Nanobody variants against CDP-4-dehydro-6-deoxyglucose reductase

The target is CDP-4-dehydro-6-deoxyglucose reductase from Bacillales, or possibly one domain of it: MYKVKVLNQNGIQQELVCKDNQTLLDAANIQGVTINYACKGGGCGLCKIKVNEGSYERGKSSKAVLPDSEREQDYTLACKTFPKSDMQVLV

The starting binder is a nanobody (VHH): QLQLVESGGGLVQAGGSMRLSCAASGTFEILVMGWHRQAPGKQRELVARIIDEIITYDDSVKGRFTISRDNTKNTVYLQMNSLKVEDTAVYYCAAIARVRRGGKRYLELYWGQGTQVTVSS

Folding the sequences together gives this model.
């Protein structure tokens, strides 16, 4: 189980715990941490976050929604991202 | 330490326009720049922000306000058109910078001092 620090656009930091087989979005929803989303399937891009620190694994998602250039800058979709270490993310 | 220097603001008639500017000083890698506002008796809330090329607006200002960024000057602008009395607030520049300490990367949020925008009827 990993700790994930979430910094939102209003400067509020929240902390959640996430299992390595649990998406960041699901963990956030259960623990009352706000991450935007419209769907949970990786097709809409509203759950796009930027990882500042930590390791993670991506599930499948559209390259139209999350192109390779954004993946290279550690953008990922919270609904398709699993932690592999403690993390710090910007939402 | 990152410093944000705001300019613009003041008194304007309803229906008018105003442009705010905010320059960031320092050698920091700035990931996010944006504007927040705080009306009397209310909490500070996002107006607009830029992360890379992704722009987000609060619904109340869409179509009236435009945010832009000059990365060569680390400066963000807010063009405010069709101003309403409800837009009266202290406007704060905000920046999130990536800071490196001890081989690790951190995100740090910085605020400007705020500039008053008053829209009179």
């Amino acid at each position: 189980m990993y700790k994930v620090k979430v910094l939102n656009q209003n400067g509020i930091q929240q902390e959640l715990v996430c299992k390595d087989n649990q998406t960041l979005l699901d963990a956030a929803n259960i623990q009352g941490v706000t991450i935007n989303y419209a769907c949970k399937g990786g097709g809409c891009g509203l759950c796009k976050i930027k990882v500042n620190e930590g390791s993670y694994e991506r599930g499948k998602s559209s390259k139209a929604v999350l192109p390779d250039s954004e993946r290279e800058q550690d953008y990922t979709l919270a609904c398709k991202t699993f932690p592999k270490s403690d993390m710090q993310v910007l939402v | 330490q990152l410093q944000l220097v705001e300019s613009g603001g003041g008194l304007v008639q309803a229906g008018g326009s105003m442009r705010l500017s905010c320059a960031a000083s320092g050698t920091f890698e700035i990931l996010v720049m944006g504007w927040h506002r705080q009306a009397p008796g209310k909490q500070r809330e996002l107006v607009a922000r830029i992360i890379d090329e992704i722009i987000t607006y609060d619904d109340s200002v869409k179509g009236r306000f435009t945010i832009s960024r000059d990365n060569t000057k680390n400066t963000v602008y807010l063009q405010m058109n069709s101003l309403k009395v409800e837009d009266t607030a202290v406007y704060y520049c905000a920046a999130i910078a990536r800071v490196r300490r001890g081989g690790k990367r951190y995100l740090e949020l910085y605020w400007g001092q705020g500039t008053q925008v008053t829209v009179s009827s």

The site on the target consists mostly of strand residues: Lys5, Leu7, Gly11, Lys48, Lys50, Asn52, Glu53, Tyr75, Gln88 and Leu90. Its loops add Gln9, Asn10 and Val91, while Glu70 and Gln73 are helical. Numbering runs sequentially along each chain and follows no antibody scheme.

All structures and binding outcomes here are computed, not measured. Each candidate is made from, and compared with, the best design so far, called the reference. The initial reference is the starting nanobody, which cannot be placed reliably on the target.

What does L107F/L109S, in the binder's CDR3, do? Predicted affinity is lower, so the starting design remains the reference. One leucine becomes aromatic and the other small and polar, but neither design has a dependable pose, so contacts cannot explain the result.

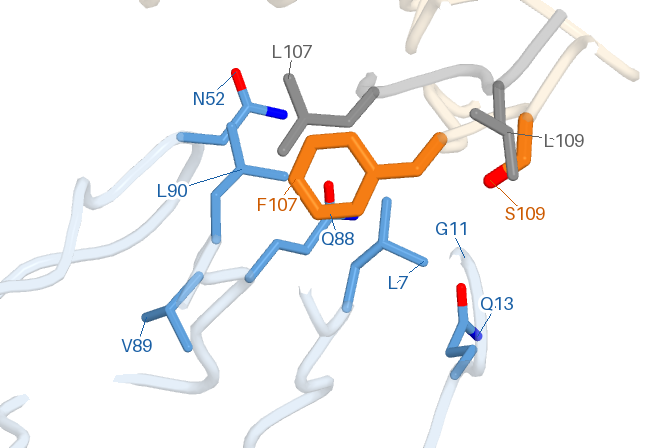
L107F/L109S near target Leu7, Gly11, Asn52 and Leu90, with old side chains in gray, new ones in orange and target residues in blue. These views use one predicted model apiece and draw its polar contacts as dashes; the discussion ignores those that don't recur across predictions.

How does I51M, in CDR2, fare? It is expected to enhance affinity and is carried forward. The nanobody now has a credible pose, with its Met51 lying against target Lys50, Tyr75 and Leu90. Flexible, unbranched methionine may settle among these side chains more easily than isoleucine, which branches close to the backbone.

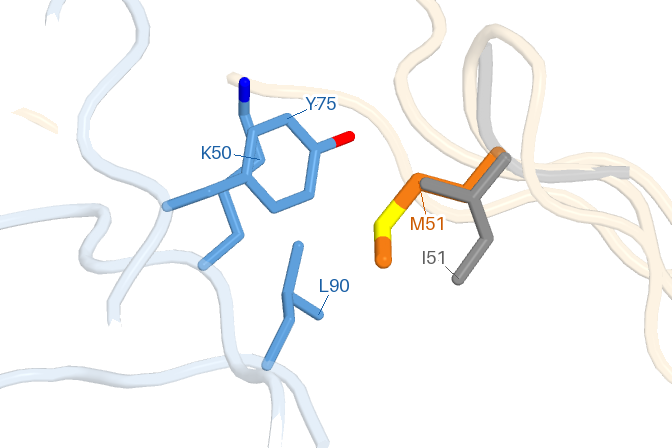
I51M with target Lys50, Tyr75 and Leu90.

What follows from M51R/D52K, in the same loop? Predicted affinity is much lower, and the pose becomes uncertain. In the reference, binder Met51 supplies nonpolar packing, while its neighbor Asp52 forms a salt bridge with target Lys50 and a hydrogen bond to target Tyr75. Placing positive charges beside that lysine probably causes repulsion, though the two mutations cannot be judged separately.

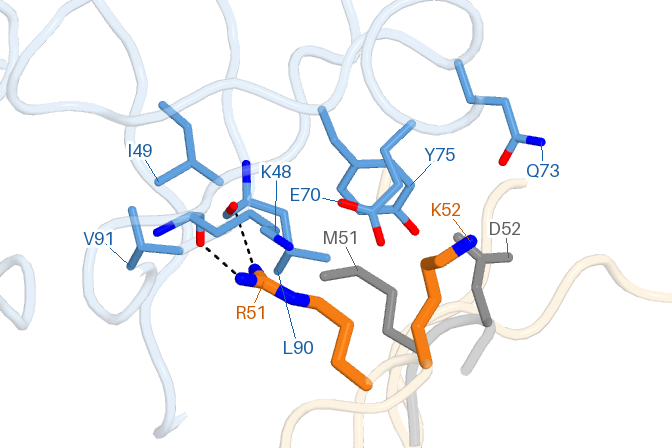
M51R/D52K with target Lys48, Glu70, Tyr75 and Leu90.

What happens with Y106S/L107S in CDR3? This pair is expected to reduce affinity greatly, and no reliable pose remains. Binder Tyr106 only grazes target Gln88 in the reference, whereas binder Leu107 rests against target Leu7, Asn52 and Leu90. Serine is probably too small and polar to replace that leucine, although the loss of tyrosine may also matter.

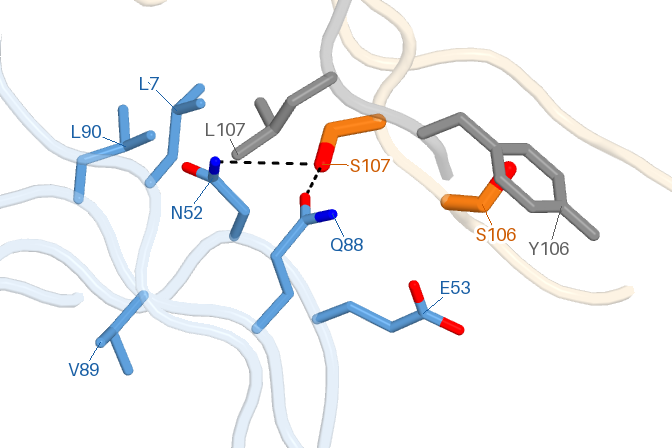
Y106S/L107S with target Leu7, Asn52, Gln88 and Leu90.

How does L109F, further along CDR3, compare? Predicted affinity is higher, and the mutation joins I51M in the reference. Binder Leu109 meets only target Gly11, while phenylalanine also reaches target Asn10, which gains a hydrogen bond from the binder's framework His36. A broad, flat ring plausibly suits the backbone that a glycine leaves exposed.

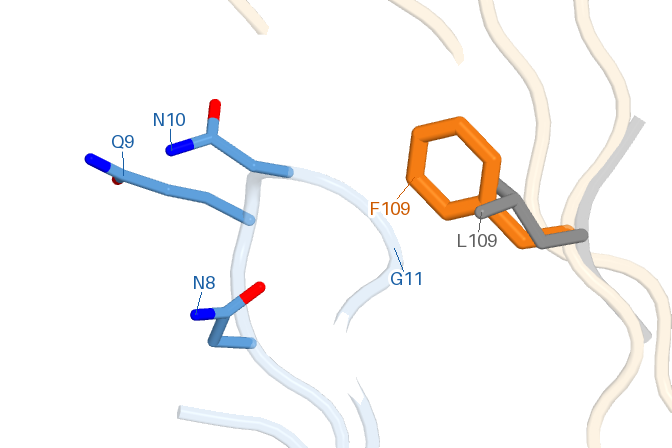
L109F with target Gln9, Asn10 and Gly11.

What is the effect of I96T/R100Y, both in CDR3? The pair is expected to enhance affinity, and both mutations are kept. Binder Ile96 touches target Leu7 and Leu90, whereas the smaller threonine retains only the latter. Neither arginine nor tyrosine at binder position 100 makes a lasting target contact. The contacts do not explain the gain, and neither mutation can take sole credit.

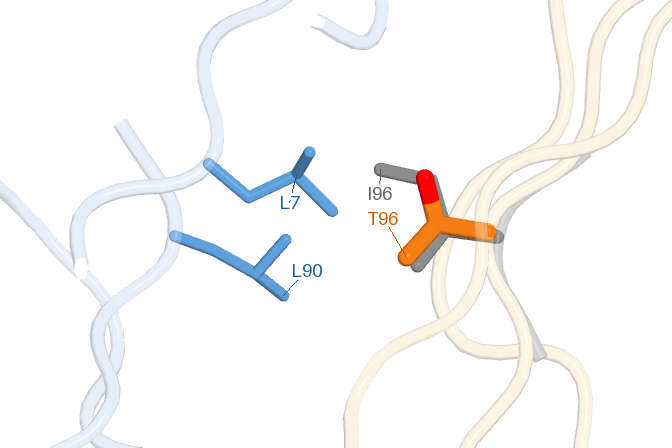
I96T with target Leu7 and Leu90.

What does L31P do in CDR1? Predicted affinity is lower. Binder Leu31 sits against target Leu90, which proline scarcely reaches, and binder Arg98 now lies near the like charge of target Lys50. Reduced nonpolar contact is a likely cause, and proline may also constrain the loop.

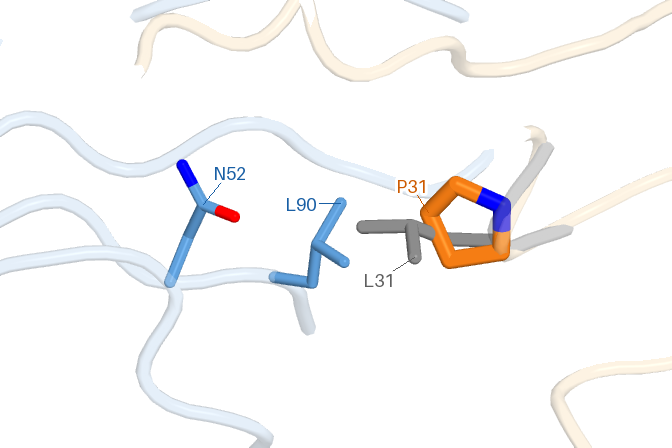
L31P with target Asn52 and Leu90.

How does the CDR3 pair R105E/Y106D fare? Predicted affinity is far lower. Binder Arg105 makes a salt bridge with target Glu53 and hydrogen bonds with target Asn52 and Gln88, while glutamate keeps only a faint contact with that asparagine. Binder Asp106, like the tyrosine it replaces, hardly engages the target in this candidate. Added negative charge near target Glu53 may be unfavorable, but neither mutation is tested alone.

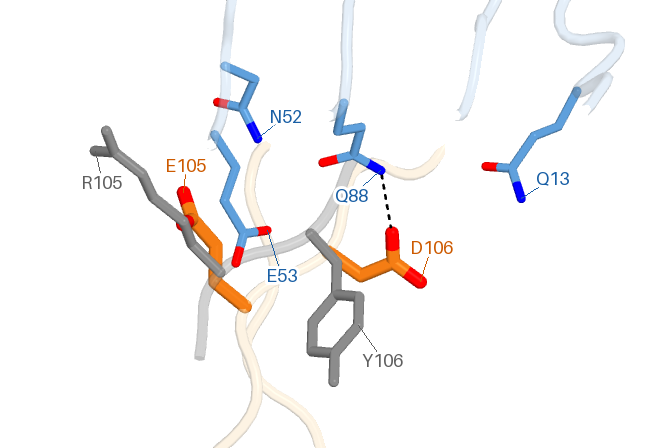
R105E/Y106D with target Asn52, Glu53 and Gln88.

What comes of I54Y/L107H, spanning CDR2 and CDR3? It is expected to reduce affinity sharply, and the nanobody can no longer be placed with confidence. In the reference, binder Ile54 leans on target Tyr75, and binder Leu107 covers target Leu7 and Leu90. Polar histidine may suit those leucines poorly, the larger tyrosine may crowd its neighbors, or both.

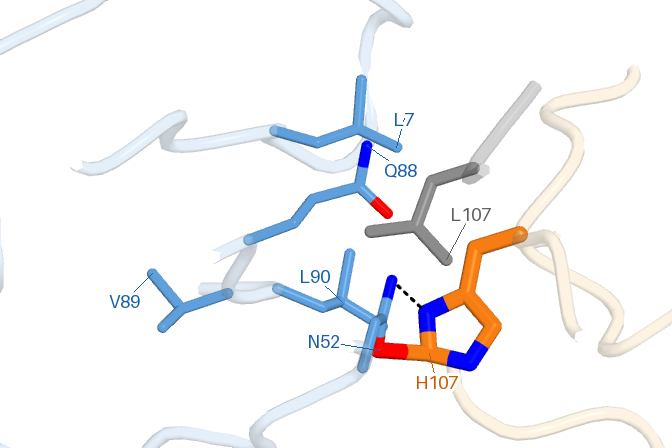
L107H with target Leu7, Asn52, Gln88 and Leu90.

How does M51V/R98H, in the same two loops, compare? Predicted affinity is much lower, with no trustworthy pose. Valine may be too short to follow binder Met51 toward target Lys50, Tyr75 and Leu90. Histidine may likewise miss the hydrogen bond from binder Arg98 to target Asn52. Either loss could contribute.

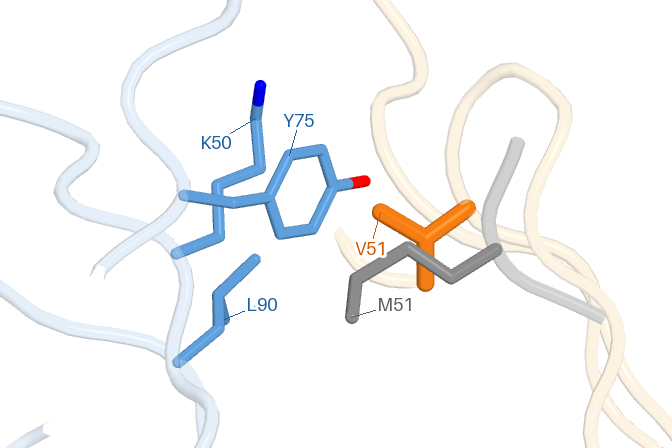
M51V with target Lys50, Tyr75 and Leu90.

What does the single CDR3 mutation L107E do? It is expected to reduce affinity greatly, and the pose becomes unreliable. Binder Leu107 lies against target Leu7, Asn52 and Leu90, where a carboxylate would probably have to shed water with little compensation. Because this mutation stands alone, it shows that the predictions are sensitive to position 107 itself.

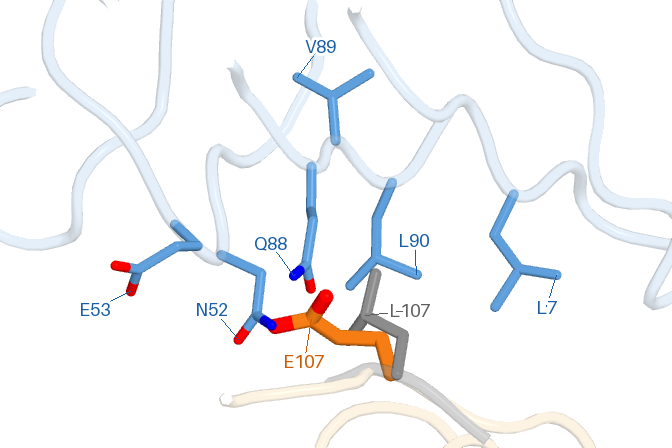
L107E laid onto the reference's pose, with target Leu7, Asn52, Glu53 and Leu90.

What happens with F109L in CDR3? Predicted affinity is far lower. Binder Phe109 spans target Leu7, Asn10 and Gly11 in this reference, and leucine keeps only the glycine. The hydrogen bond from binder His36 to target Asn10 disappears, as does the contact of binder Thr96 with target Leu90. Together with L109F, this suggests that the ring supports nearby contacts as well as its own.

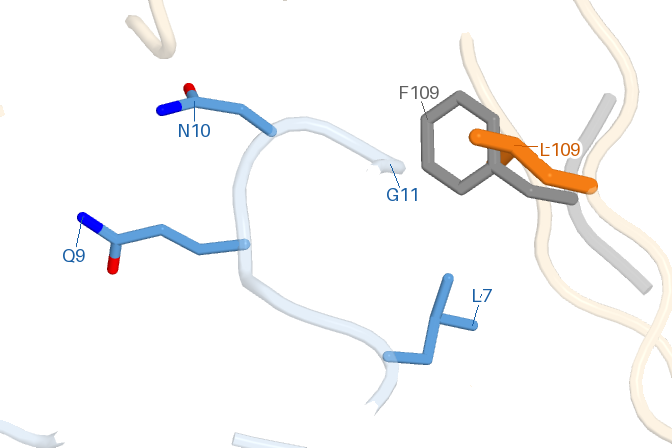
F109L with target Leu7, Asn10 and Gly11.

What is the effect of A97V/Y106D in CDR3? Predicted affinity is higher, and this candidate becomes the reference. Where tyrosine only skims the surface, binder Asp106 forms a salt bridge with target Lys5, a hydrogen bond to target Gln88 and a backbone hydrogen bond to target Asn52. Binder Met51 gains a backbone hydrogen bond to target Tyr75, and binder Lys104 meets target Glu53, although binder Arg105 loses its salt bridge there.

Binder position 97 has no persistent target contact before or after, but valine could shape the loop. Since Y106D makes none of its new bonds alongside R105E, its value seems to depend on its neighbors, and the credit belongs to the pair.

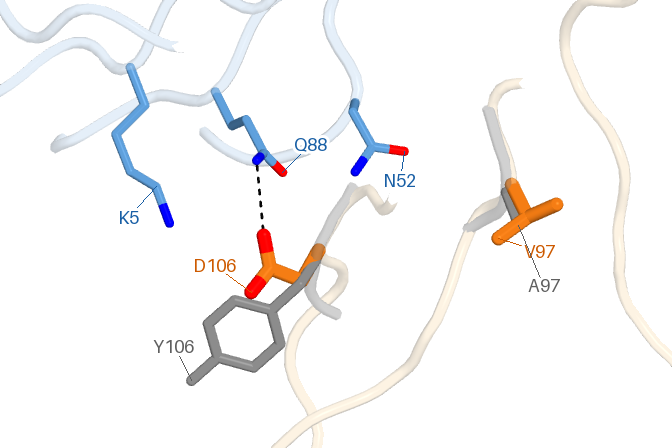
A97V/Y106D with target Lys5, Asn52 and Gln88.

How does M51L/R98Q, in CDR2 and CDR3, fare? It is expected to reduce affinity substantially. Binder Leu51 keeps target Lys50 and Tyr75, but both it and binder Thr96 lose touch with target Leu90. Binder Gln98 preserves the hydrogen bond to target Asn52 and removes a positive charge near target Lys50. Poorer packing around the target leucine may outweigh any electrostatic relief, though the mutations are not separated.

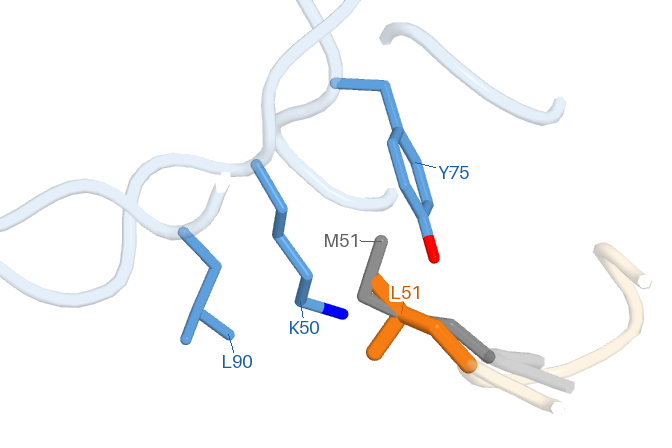
M51L with target Lys50, Tyr75 and Leu90.

What follows from L107W in CDR3? Predicted affinity is lower. Tryptophan keeps the leucine's partners, extends to target Lys5, Val6 and Val89, and hydrogen-bonds to target Gln13. However, binder Asp106 loses its hydrogen bond to target Gln88, and binder Thr96 shifts from target Leu90 to Leu7. The bulky ring may displace its neighbors, so wider contact need not mean a better fit.

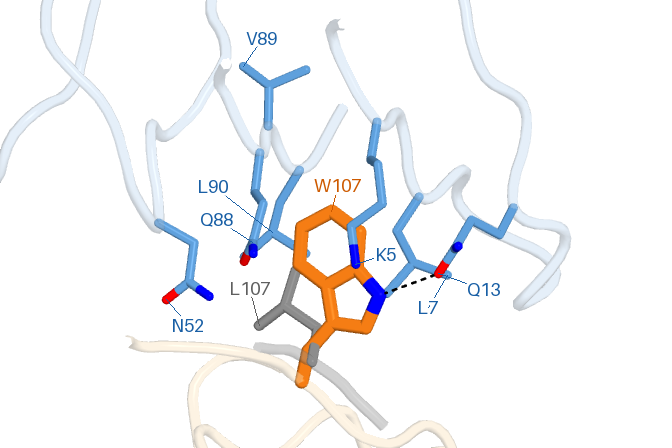
L107W with target Lys5, Leu7, Gln13, Gln88 and Leu90.

What does M51L/D106Y do across CDR2 and CDR3? This pair is expected to reduce affinity. Binder Leu51 retains target Leu90 this time, but loses target Lys50 and the backbone hydrogen bond to target Tyr75. Binder Tyr106 gives up the aspartate's polar bonds, while binder Arg105 regains its salt bridge with target Glu53. Either mutation may be responsible, but in neither M51L candidate does leucine cover all that methionine does.

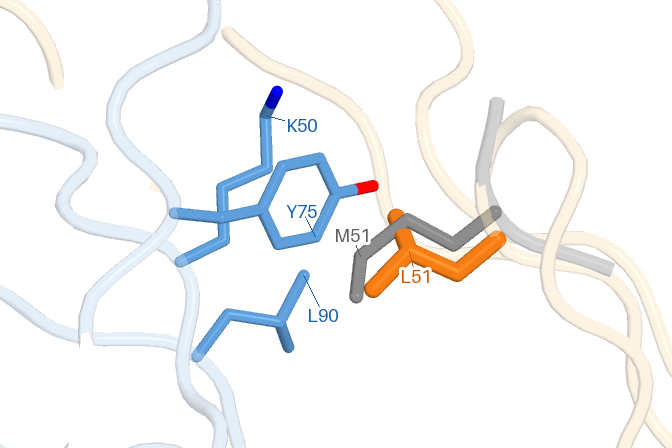
M51L beside target Lys50, Tyr75 and Leu90.

How does R98S/D106Q, within CDR3, compare? Predicted affinity is lower. Binder Ser98 still hydrogen-bonds to target Asn52 and brings no charge near target Lys50. Binder Gln106, however, merely brushes target Asn52 and Gln88 and cannot form the salt bridge with target Lys5. Losing the aspartate's bonds is a plausible cause, although the serine may contribute.

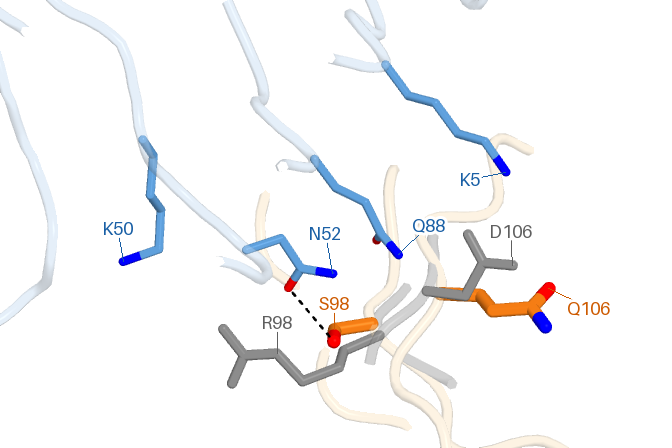
R98S/D106Q with target Lys5, Lys50, Asn52 and Gln88.

What comes of T96H/R105H in CDR3? Predicted affinity is much lower. Binder His96 stays against target Leu90 and adds a hydrogen bond to the backbone of target Asn8. Binder His105 exchanges the arginine's contacts with target Asn52 for hydrogen bonds to target Glu53 and Gln88. These contacts do not readily explain so large a drop.

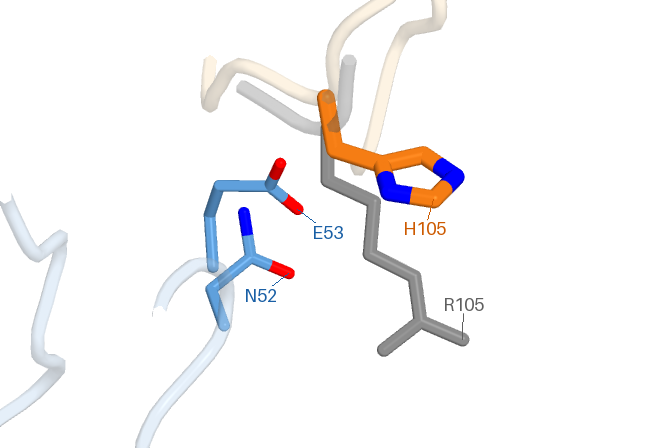
R105H with target Asn52 and Glu53.

The best design overall is the reference established by A97V/Y106D. It carries I51M/I96T/A97V/R100Y/Y106D/L109F, has a confidently modelled interface, and has far higher predicted affinity than the start.

Its sequence is: QLQLVESGGGLVQAGGSMRLSCAASGTFEILVMGWHRQAPGKQRELVARIMDEIITYDDSVKGRFTISRDNTKNTVYLQMNSLKVEDTAVYYCAATVRVYRGGKRDLEFYWGQGTQVTVSS

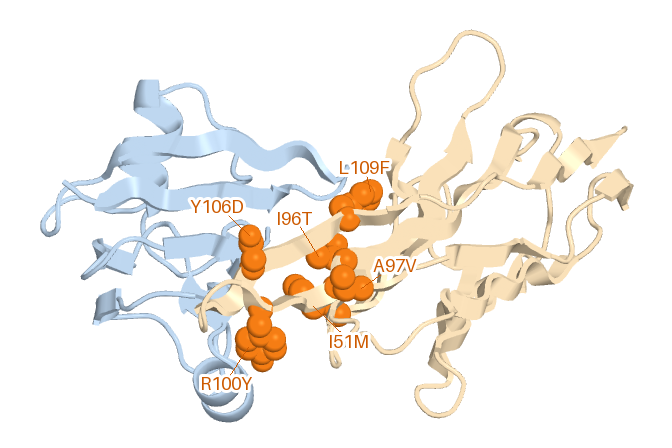
The whole final complex, with the target in pale blue, the binder in pale orange and side chains that differ from the start as orange spheres.

Against this target, the predictions favor well-fitted nonpolar side chains surrounded by polar bonds. Binder Leu31, Met51 and Leu107 gather with Thr96 around target Leu90. Position 51 appears to suit a long, flexible, uncharged side chain, and position 107 a medium-sized aliphatic one. Position 109 favors an aromatic ring over target Asn10 and Gly11.

Around this center, the favored design pairs binder Asp52 with target Lys50 and, with binder Val97 present, binder Asp106 with target Lys5. It keeps binder Arg105 beside target Asn52 and Glu53, and binder Arg98 hydrogen-bonded to the same asparagine. Binder His36, Leu46, Arg49 and Ile54 add further contacts, though none is varied alone.

The predictions disfavor glutamate or tryptophan at binder position 107, leucine at 109 and proline at 31. With less certainty, because the mutations come in pairs, they also disfavor positive charges at 51 and 52, valine or leucine at 51, replacing the arginine at 105, and exchanging the aspartate at 106 for a neutral residue.